Engineer: The target is the addiction module toxin RelE from Candidatus Gottesmanbacteria. Its site combines an N-terminal strand with one face of a helix, and the binder is an antibody Fv.

Target sequence: MELIIHTEVDAFVATLEKPTRSKWTRHLLLLEQYGKALGMPHARKITSTLSELRIRGTQEVRALYAFEQGRICILHAFLKKTQKIPAREIATAEKRRQALTMT

Starting design: VH: EVQLQQSGAELVKPGASVKLSCTASGFTTKNYHIHWVKQRPEQGLEWIGRIDLEDGSTRYDPKFQGKATITADTSSNSAYLQVSSLTSEDTAVYYCARDMGPIPVLKYWGQGTSVTVSS VL: DIQMTQTTSSLSASLGDRVTISCRASQDIDKFVNWYQQKPDGTVKLLIYYAELLRSGVPSRFSGSGSGTDYSLTISNLEQEDVATYFCQQFDSAPATFGGGTKLEIK

This is the structural model for those sequences.
Amino acid sequence: MELIIHTEVDAFVATLEKPTRSKWTRHLLLLEQYGKALGMPHARKITSTLSELRIRGTQEVRALYAFEQGRICILHAFLKKTQKIPAREIATAEKRRQALTMT
Amino acid sequence: EVQLQQSGAELVKPGASVKLSCTASGFTTKNYHIHWVKQRPEQGLEWIGRIDLEDGSTRYDPKFQGKATITADTSSNSAYLQVSSLTSEDTAVYYCARDMGPIPVLKYWGQGTSVTVSS
Amino acid sequence: DIQMTQTTSSLSASLGDRVTISCRASQDIDKFVNWYQQKPDGTVKLLIYYAELLRSGVPSRFSGSGSGTDYSLTISNLEQEDVATYFCQQFDSAPATFGGGTKLEIK
Repeated sequence: MELIIHTEVDAFVATLEKPTRSKWTRHLLLLEQYGKALGMPHARKITSTLSELRIRGTQEVRALYAFEQGRICILHAFLKKTQKIPAREIATAEKRRQALTMT
Repeated sequence: EVQLQQSGAELVKPGASVKLSCTASGFTTKNYHIHWVKQRPEQGLEWIGRIDLEDGSTRYDPKFQGKATITADTSSNSAYLQVSSLTSEDTAVYYCARDMGPIPVLKYWGQGTSVTVSS
Repeated sequence: DIQMTQTTSSLSASLGDRVTISCRASQDIDKFVNWYQQKPDGTVKLLIYYAELLRSGVPSRFSGSGSGTDYSLTISNLEQEDVATYFCQQFDSAPATFGGGTKLEIK
């Protein structure tokens, strides 16, 4: 299953420290390999359409992704600051997801 | 299924240039690269460089800078490798390969194009 | 540049054998290594990526392992179709470099 990375996600990942970027790459590889079967501790479902990729370590990174048109779409990524994912992060990912389905 | 079809074998003279093609089919994807790999007779594989088919950006192994030029034509979903100032050292099979998008794992390979440089 | 070394250039084994092919990096590459198979006709295929992840459609008798600088590809229950040259490749940093290859033959 192919991975599609939103350009803002690529920009965000470029700001991370190298150990975190390596973990990011590892988590993308796991997601590509396992798809919907990828679960805790690496991933979990958060809405009917969105799932969360969990990169833990000195930088705590979360990425919101969806399965659309046979592809894995990485829509939004951010540093975890709170126990719950802020609604603005979910809204950003959902807006980007909807833009993909307009075609 | 993703397929990469490469152009046919080339017999060329020293000092000339050659332009090889690689056409991708079986998918429509964003943010992936086409890589070029050289294999001299009875030798291992050497990474030459890669190109992003969307924006045309390239990266090369420094030892191929000035020798190899990678270009793309997004309308035909094709990448090209030009090898200039040919010598016997350029006699090789040249492979194109497609990665896994943002991850430089060469998942799909073309059949290879044989280039023979002879006087 | 990161150098990838496969000290065994040629290996002979019997059908049904378990074979291990080794690859060493000149520095820690944190499992950023792939394994490729090149058949005698020149066809190249990805087998293993990120040291241990099996590409879909590759037989489960292939496995990969390692960490740090030392990596290996294992073929259990060797079959005739496994006659090939096997290459490791690091993708920790550019340029992506290949090992010299290990040619596997059936005796």

Analyst: Every structure and change in binding here comes from a computational model, and none is measured. HC and LC mark the binder's heavy and light chains, numbered sequentially; unprefixed residues are the target's. At the start, HC Ile103 and LC Tyr49, Tyr50, Leu53 and Phe91 surround the target's Leu29, while HC Arg98 pairs with Glu2 and HC Lys107 with Glu32.

Engineer: Round 1 makes HC R98S, HC I103F, LC L53I and LC L54I. Does binding go down?

Analyst: Yes, predicted binding falls sharply. HC Ile103 normally fits against Thr25, Leu28 and Leu29, where a rigid ring may be too bulky, and serine cannot replace the salt bridge to Glu2. With no reliable pose, either explanation is a guess.

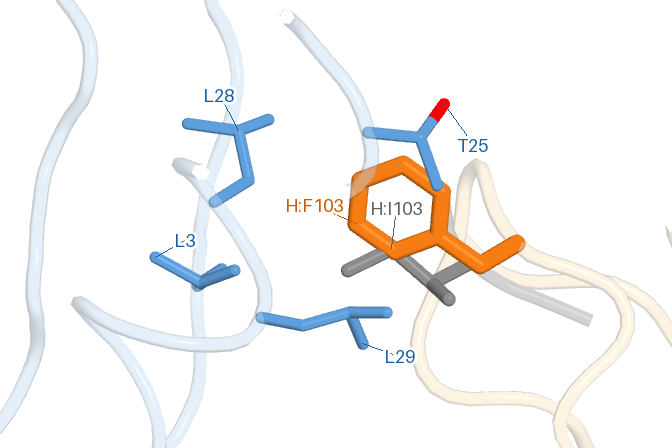
HC I103F beside Thr25, Leu28 and Leu29, with the old side chain gray, the new one orange and target residues blue. These views use one predicted model apiece and draw its polar contacts as dashes; the description keeps to bonds found in a majority of the models.

Engineer: Label round 2, HC M100I, as gain, loss or neutral.

Analyst: A predicted gain, and it becomes the working design. Both side chains lie against Glu32, so the contacts don't explain it. The less flexible isoleucine may steady CDR-H3.

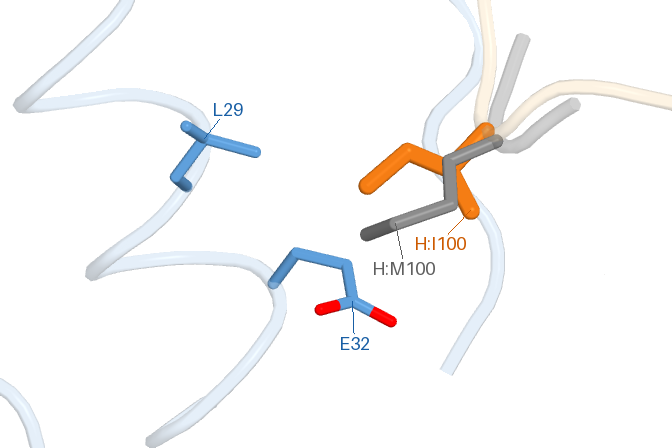
HC M100I beside Leu29 and Glu32.

Engineer: Might round 3, LC L53F, bind more poorly?

Analyst: Yes, poorer binding is expected. This CDR-L2 ring keeps leucine's contacts with Leu29 and Gln33 and reaches Leu30, but the backbone of LC Leu54 loses its hydrogen bond to Gln33. In this setting, the extra packing may not repay that loss.

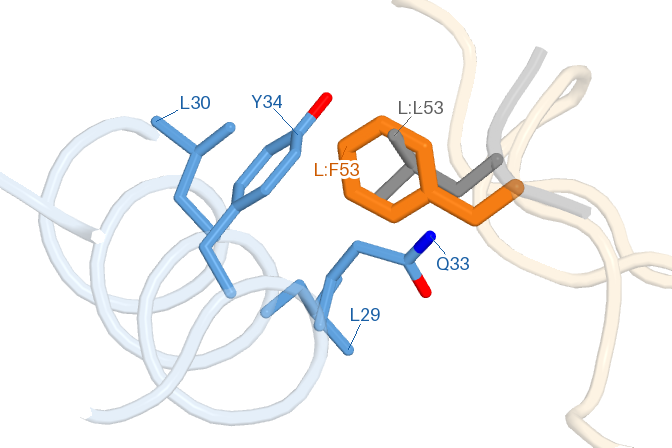
LC L53F beside Leu29, Leu30, Gln33 and Tyr34.

Engineer: How does round 4 fare, with HC T28F, HC V105P, LC F32L and LC Y50T?

Analyst: Far worse in the prediction, with no dependable pose. In the working design, LC Phe32 covers Ser22 and Thr25, LC Tyr50 covers Arg26 and Leu29, and HC Thr28 hydrogen-bonds to Arg71. Removing both rings may uncover the helix, though no substitution is isolated.

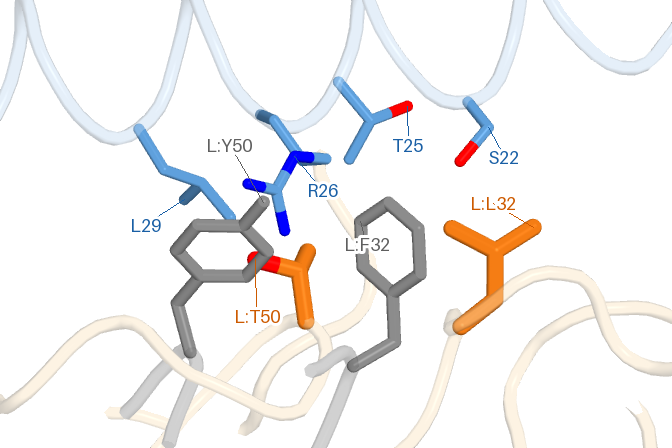
LC Y50T and LC F32L beside Ser22, Thr25, Arg26 and Leu29.

Engineer: How does round 5 look, with HC T28F, HC I100F, LC F32G and LC Y49R?

Analyst: Poor; modelled binding deteriorates. LC Arg49 gains a salt bridge to Glu32 but gives up the tyrosine's packing on Leu29, which LC Phe91 also leaves. LC Gly32 has no side chain to cover the helix, and HC Phe28 drops the bond to Arg71. The new charge pair apparently cannot compensate.

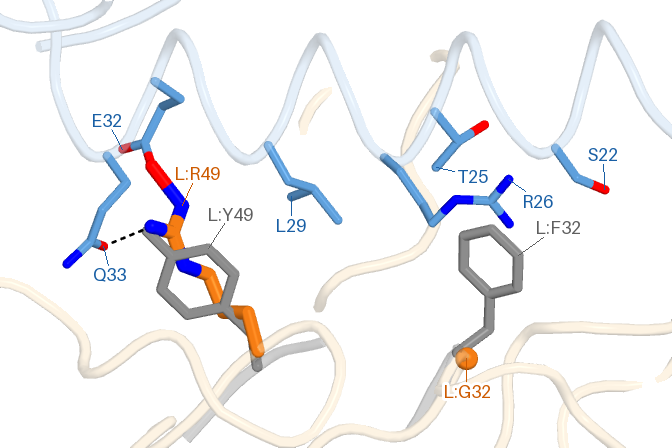
LC Y49R and LC F32G beside Ser22, Thr25, Leu29 and Glu32.

Engineer: Tighter or looser in round 6, after HC T29S, LC F32I, LC Y50F and LC D92P?

Analyst: Much looser, by prediction, and the binder cannot be placed with confidence. Proline removes the charge that LC Asp92 offers Lys18, isoleucine replaces the ring over Ser22 and Thr25, and serine trims the side chain touching Ile4. Any of the changes could contribute.

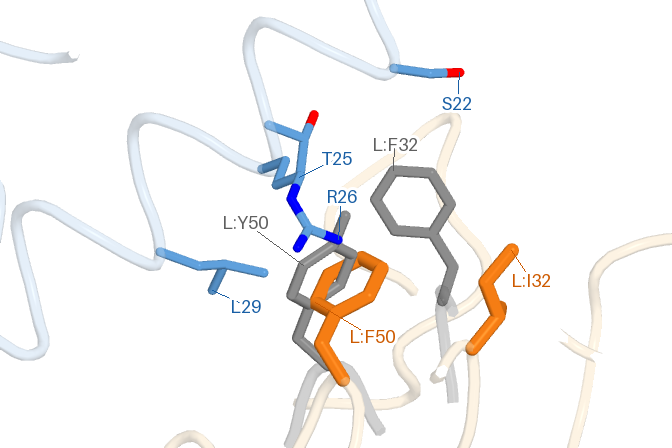
LC Y50F and LC F32I beside Ser22, Thr25, Arg26 and Leu29.

Engineer: Round 7 makes HC T28V, HC I100P, HC V105A and LC L54F. Does binding drop?

Analyst: Yes, computed binding drops steeply. Proline may distort CDR-H3 where it meets Glu32, and valine lacks a hydroxyl for Arg71, but there is no trustworthy pose to check either idea.

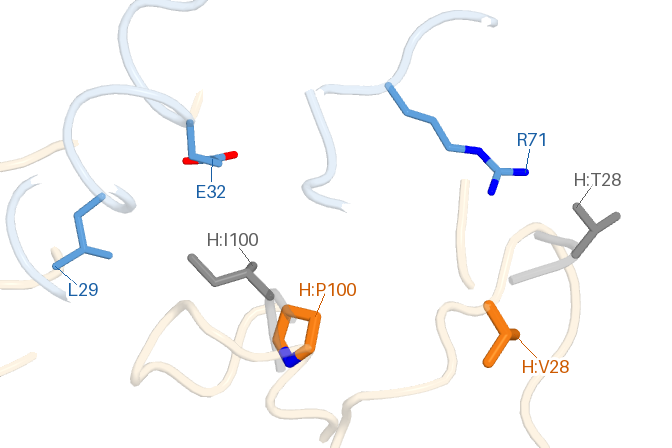
HC I100P and HC T28V with Leu29, Glu32 and Arg71.

Engineer: Gain, loss or neutral for round 8: HC I100W, HC P102T, HC I103M and LC L53V?

Analyst: A large predicted loss, with the pose uncertain. The CDR-H3 residues meeting Glu32, Ile5 and the patch around Leu28 all change together. Tryptophan's bulk or methionine's flexibility might spoil the fit.

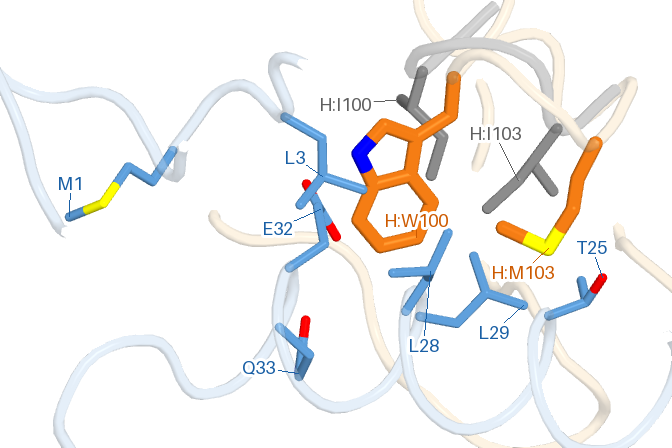
HC I103M and HC I100W, overlaid on the earlier design's pose, near Thr25, Leu28, Leu29 and Glu32.

Engineer: Should we expect poorer binding from round 9, with HC V105I, LC Y49R, LC Y50W and LC D92L?

Analyst: Yes, far poorer binding is expected, and no convincing pose emerges. Both tyrosines against Leu29 are replaced, as is the aspartate paired with Lys18. LC Y49R again appears in a losing set, though never alone.

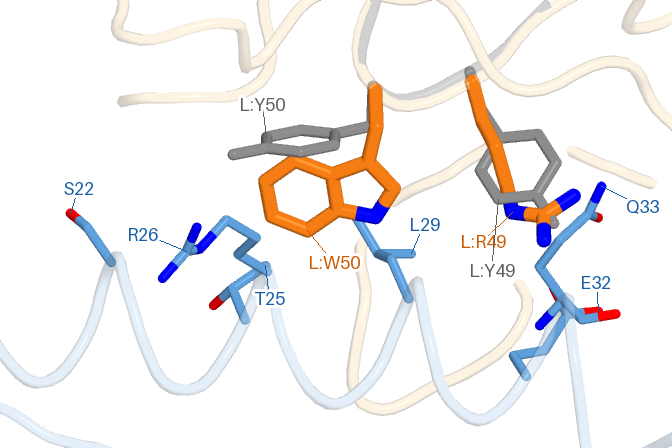
LC Y49R and LC Y50W, overlaid on the earlier design's pose, near Arg26, Leu29, Glu32 and Gln33.

Engineer: How does round 10 compare, with HC T29I, HC G101A, HC P102K and LC L53F?

Analyst: It is predicted to fare far better and becomes the working design. HC Ala101 sets a methyl against Leu3 and Ile5, where glycine makes no lasting contact. HC Lys102 trades proline's packing on Ile5 for a salt bridge to Asp10. LC Phe53 adds Leu30 and Tyr34, and HC Glu54 now bonds to Thr7, though close to the like-charged Asp10.

Meanwhile HC Ile29 leaves Ile4, and the light chain loses polar links to Lys18, Glu32 and Gln33. Since LC L53F alone is unfavorable, the CDR-H3 pair is a plausible but unproven source of the gain.

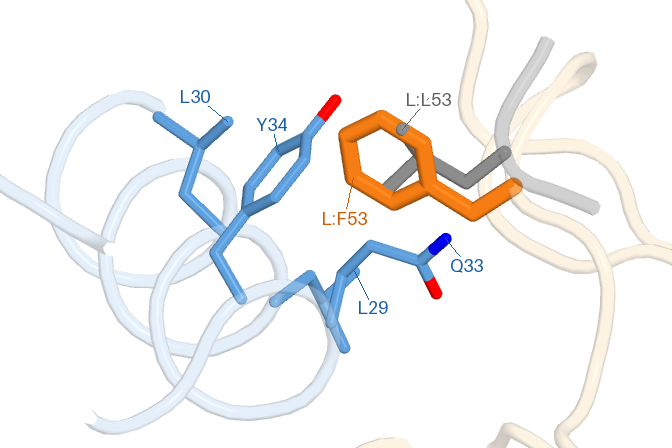
LC L53F with Leu29, Leu30, Gln33 and Tyr34.

Engineer: What is the outlook for round 11, with HC R98P, LC Y49L, LC F53Y and LC D92F?

Analyst: Poor; predicted binding weakens. HC Pro98 loses the salt bridge to Glu2, and LC Leu49 keeps Leu29 but loses the hydrogen bonds to Gln33. LC Tyr53 slips off Leu29 and Gln33. New heavy-chain packing on Leu29 seems insufficient to offset this.

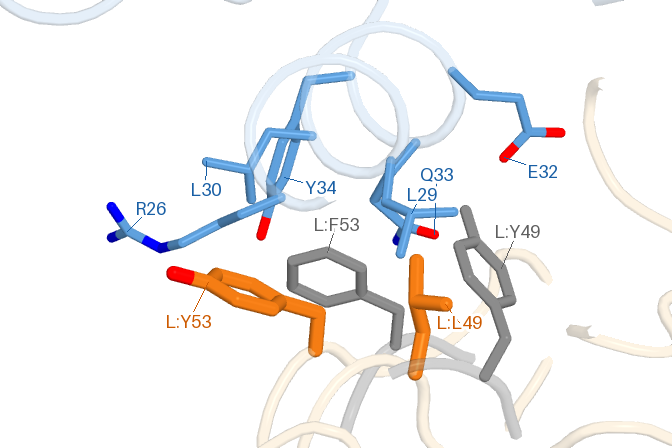
LC F53Y and LC Y49L beside Leu29, Leu30, Gln33 and Tyr34.

Engineer: Tighter or looser in round 12, after HC L53P, HC E54G, HC R98K and LC V33L?

Analyst: Tighter, as modelled, so all four enter the working design. HC Gly54 gives up Thr7 but removes a negative charge near Asp10, which may relieve repulsion. HC Lys98 preserves the bridge to Glu2, while LC Phe53 loses Tyr34. HC Pro53 and LC Leu33 make no stable target contact, so any effect of theirs is probably indirect.

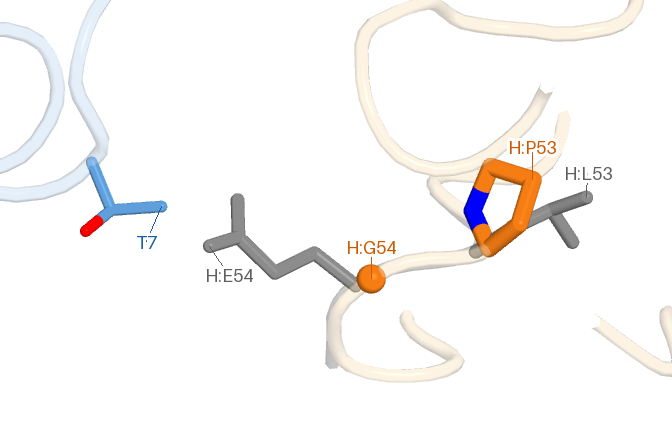
HC E54G and HC L53P with Thr7.

Engineer: Round 13 makes HC Y32M, HC I103Q, HC K107Q and LC L54F. Does binding go down?

Analyst: Yes, greatly, in the prediction. Polar HC Gln103 keeps Thr25 but loses Leu28 and Leu29. Neutral HC Gln107 forfeits salt bridges to Glu2 and Glu32, and HC Met32 loses the hydrogen bond to Leu3's backbone. Both strand and helix appear less securely held.

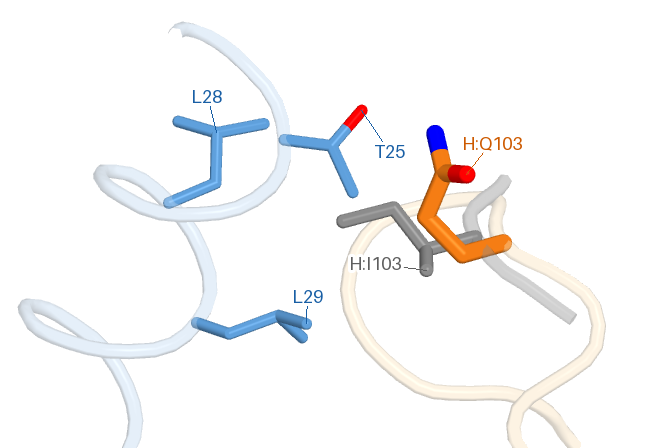
HC I103Q beside Thr25, Leu28 and Leu29.

Engineer: Is round 14 a gain, a loss or neutral, with HC Y32F, HC V105T, LC F53N and LC L54V?

Analyst: A large computed loss. HC Phe32 touches Glu2 and Ile4 but has no hydroxyl for Leu3's backbone. Small, polar LC Asn53 abandons Leu29 and Leu30, and Glu2 loses HC Lys107 and HC Tyr108 as partners. The damage may well be shared.

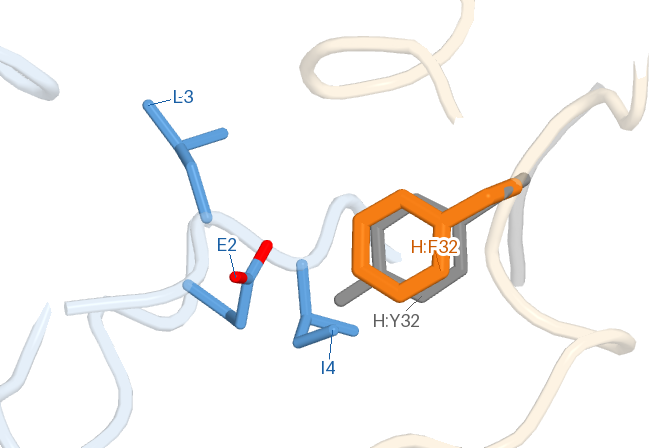
HC Y32F beside Glu2, Leu3 and Ile4.

Engineer: Might HC Y32W alone, in round 15, bind more poorly?

Analyst: Yes, weaker binding is expected. Tryptophan keeps the bond to Leu3's backbone and adds contact with Ile4, but HC Tyr108 stops resting against Glu2. Those contacts don't clearly explain the loss; the larger ring may fit CDR-H1 less well.

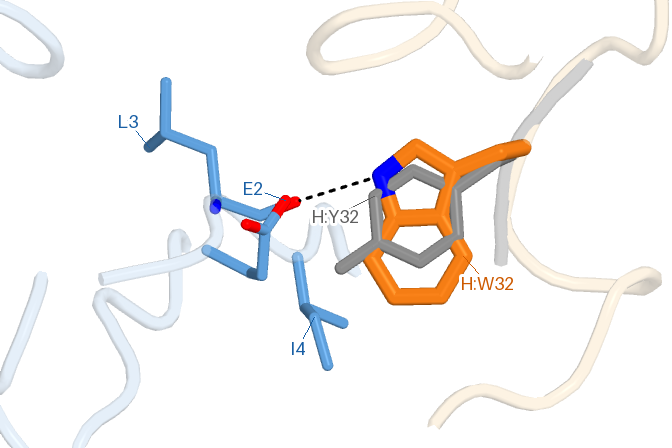
HC Y32W beside Glu2, Leu3 and Ile4.

Engineer: How does round 16, HC Y108T, fare against the working design?

Analyst: About equally in predicted binding, so the tyrosine stays. Threonine loses both the hydrogen bond and the packing with Glu2, while LC Phe32 picks up Arg26. The lost contacts look dispensable, perhaps because lysines already engage Glu2.

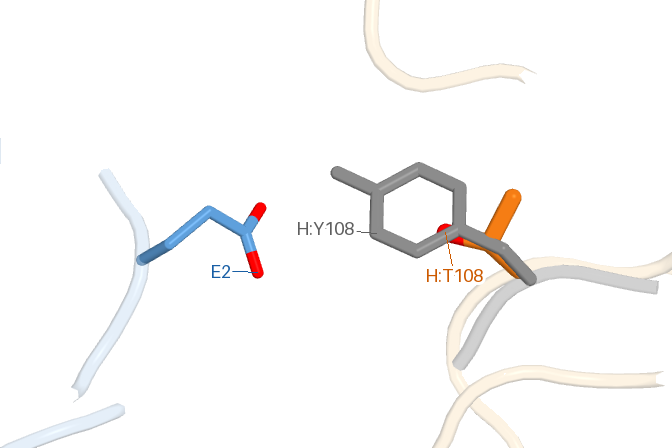
HC Y108T beside Glu2.

Engineer: How does round 17 look, with HC A101F, LC F32L, LC Y49H and LC F53Y?

Analyst: Unfavorable; computed binding declines. The pose shifts, with HC Phe101 leaving Ile5 for Leu28 and Glu32. The bonds from HC Tyr32 to Leu3 and HC Lys98 to Glu2 disappear, LC Leu32 loses Ser22, and LC Tyr53 again leaves Leu29. Replacing a methyl with a ring may lever the binder off the strand, though that substitution isn't isolated.

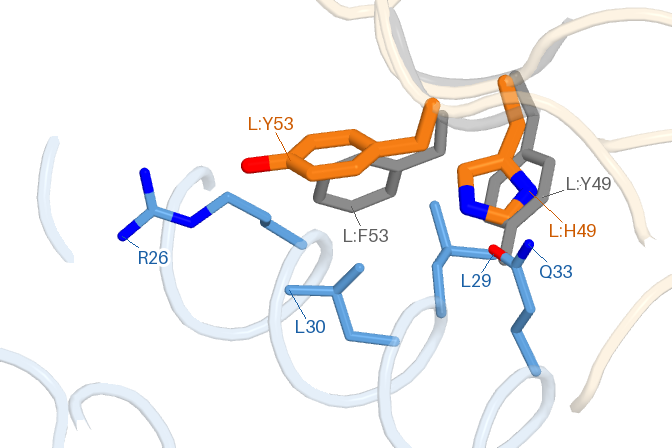
LC Y49H and LC F53Y, with the old binder overlaid on the new pose, near Arg26, Leu29, Leu30 and Gln33.

Engineer: Tighter or looser in round 18, after HC K98Y, LC F32H, LC L54S and LC F91K?

Analyst: Much looser is the prediction. HC Tyr98 loses Glu2, and LC Lys91 only grazes Leu29, where phenylalanine sits firmly. The bridge to Asp10 and the bond to Leu3 also go. New hydrogen bonds to Ser22, Gln33 and Glu2 seem a poor exchange.

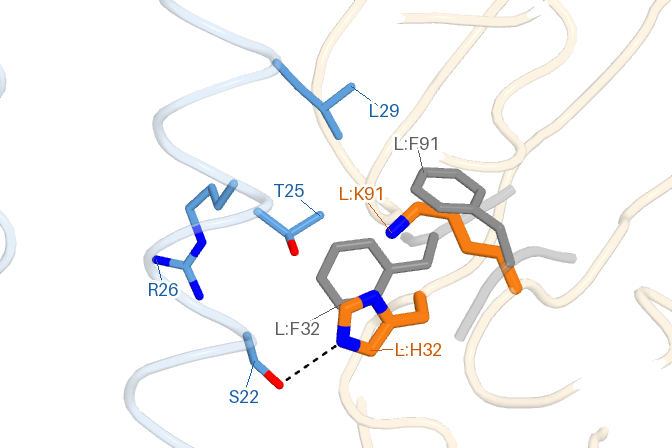
LC F32H and LC F91K beside Ser22, Thr25, Arg26 and Leu29.

Engineer: Which design is best overall?

Analyst: The working design from round 12, predicted to bind far better than the start, with a confidently modelled interface. It carries HC T29I, L53P, E54G, R98K, M100I, G101A and P102K, plus LC V33L and L53F.

Final design: VH: EVQLQQSGAELVKPGASVKLSCTASGFTIKNYHIHWVKQRPEQGLEWIGRIDPGDGSTRYDPKFQGKATITADTSSNSAYLQVSSLTSEDTAVYYCAKDIAKIPVLKYWGQGTSVTVSS VL: DIQMTQTTSSLSASLGDRVTISCRASQDIDKFLNWYQQKPDGTVKLLIYYAEFLRSGVPSRFSGSGSGTDYSLTISNLEQEDVATYFCQQFDSAPATFGGGTKLEIK

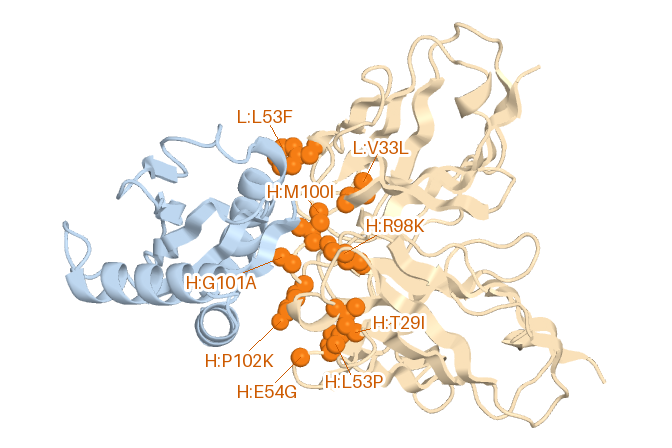
The whole final complex, with the target pale blue, the binder pale orange and side chains that differ from the start as orange spheres.

Engineer: What does this target want from a binder?

Analyst: The predictions favor a hydrophobic cover over the helix around Leu29, made of HC Ile100 and Ile103 and the rings of LC Phe32, Tyr49, Tyr50 and Phe91. Along the strand, they favor small HC Ala101 against Leu3 and Ile5, with HC Tyr32 bonding to the backbone. The acidic residues suit positive partners: HC Lys98 for Glu2, HC Lys102 for Asp10, and HC Lys107 for Glu2 and Glu32. HC Tyr108 appears replaceable, and LC Phe53 is tolerated in combination despite losing alone.

They argue against stripping rings from the helix, putting polar side chains in place of hydrophobic ones near Leu29, removing the positive charge at HC position 98, enlarging HC positions 32 or 101, and probably leaving an acid near Asp10. Most of that evidence comes from grouped substitutions, so it supports the overall pattern more firmly than any single residue.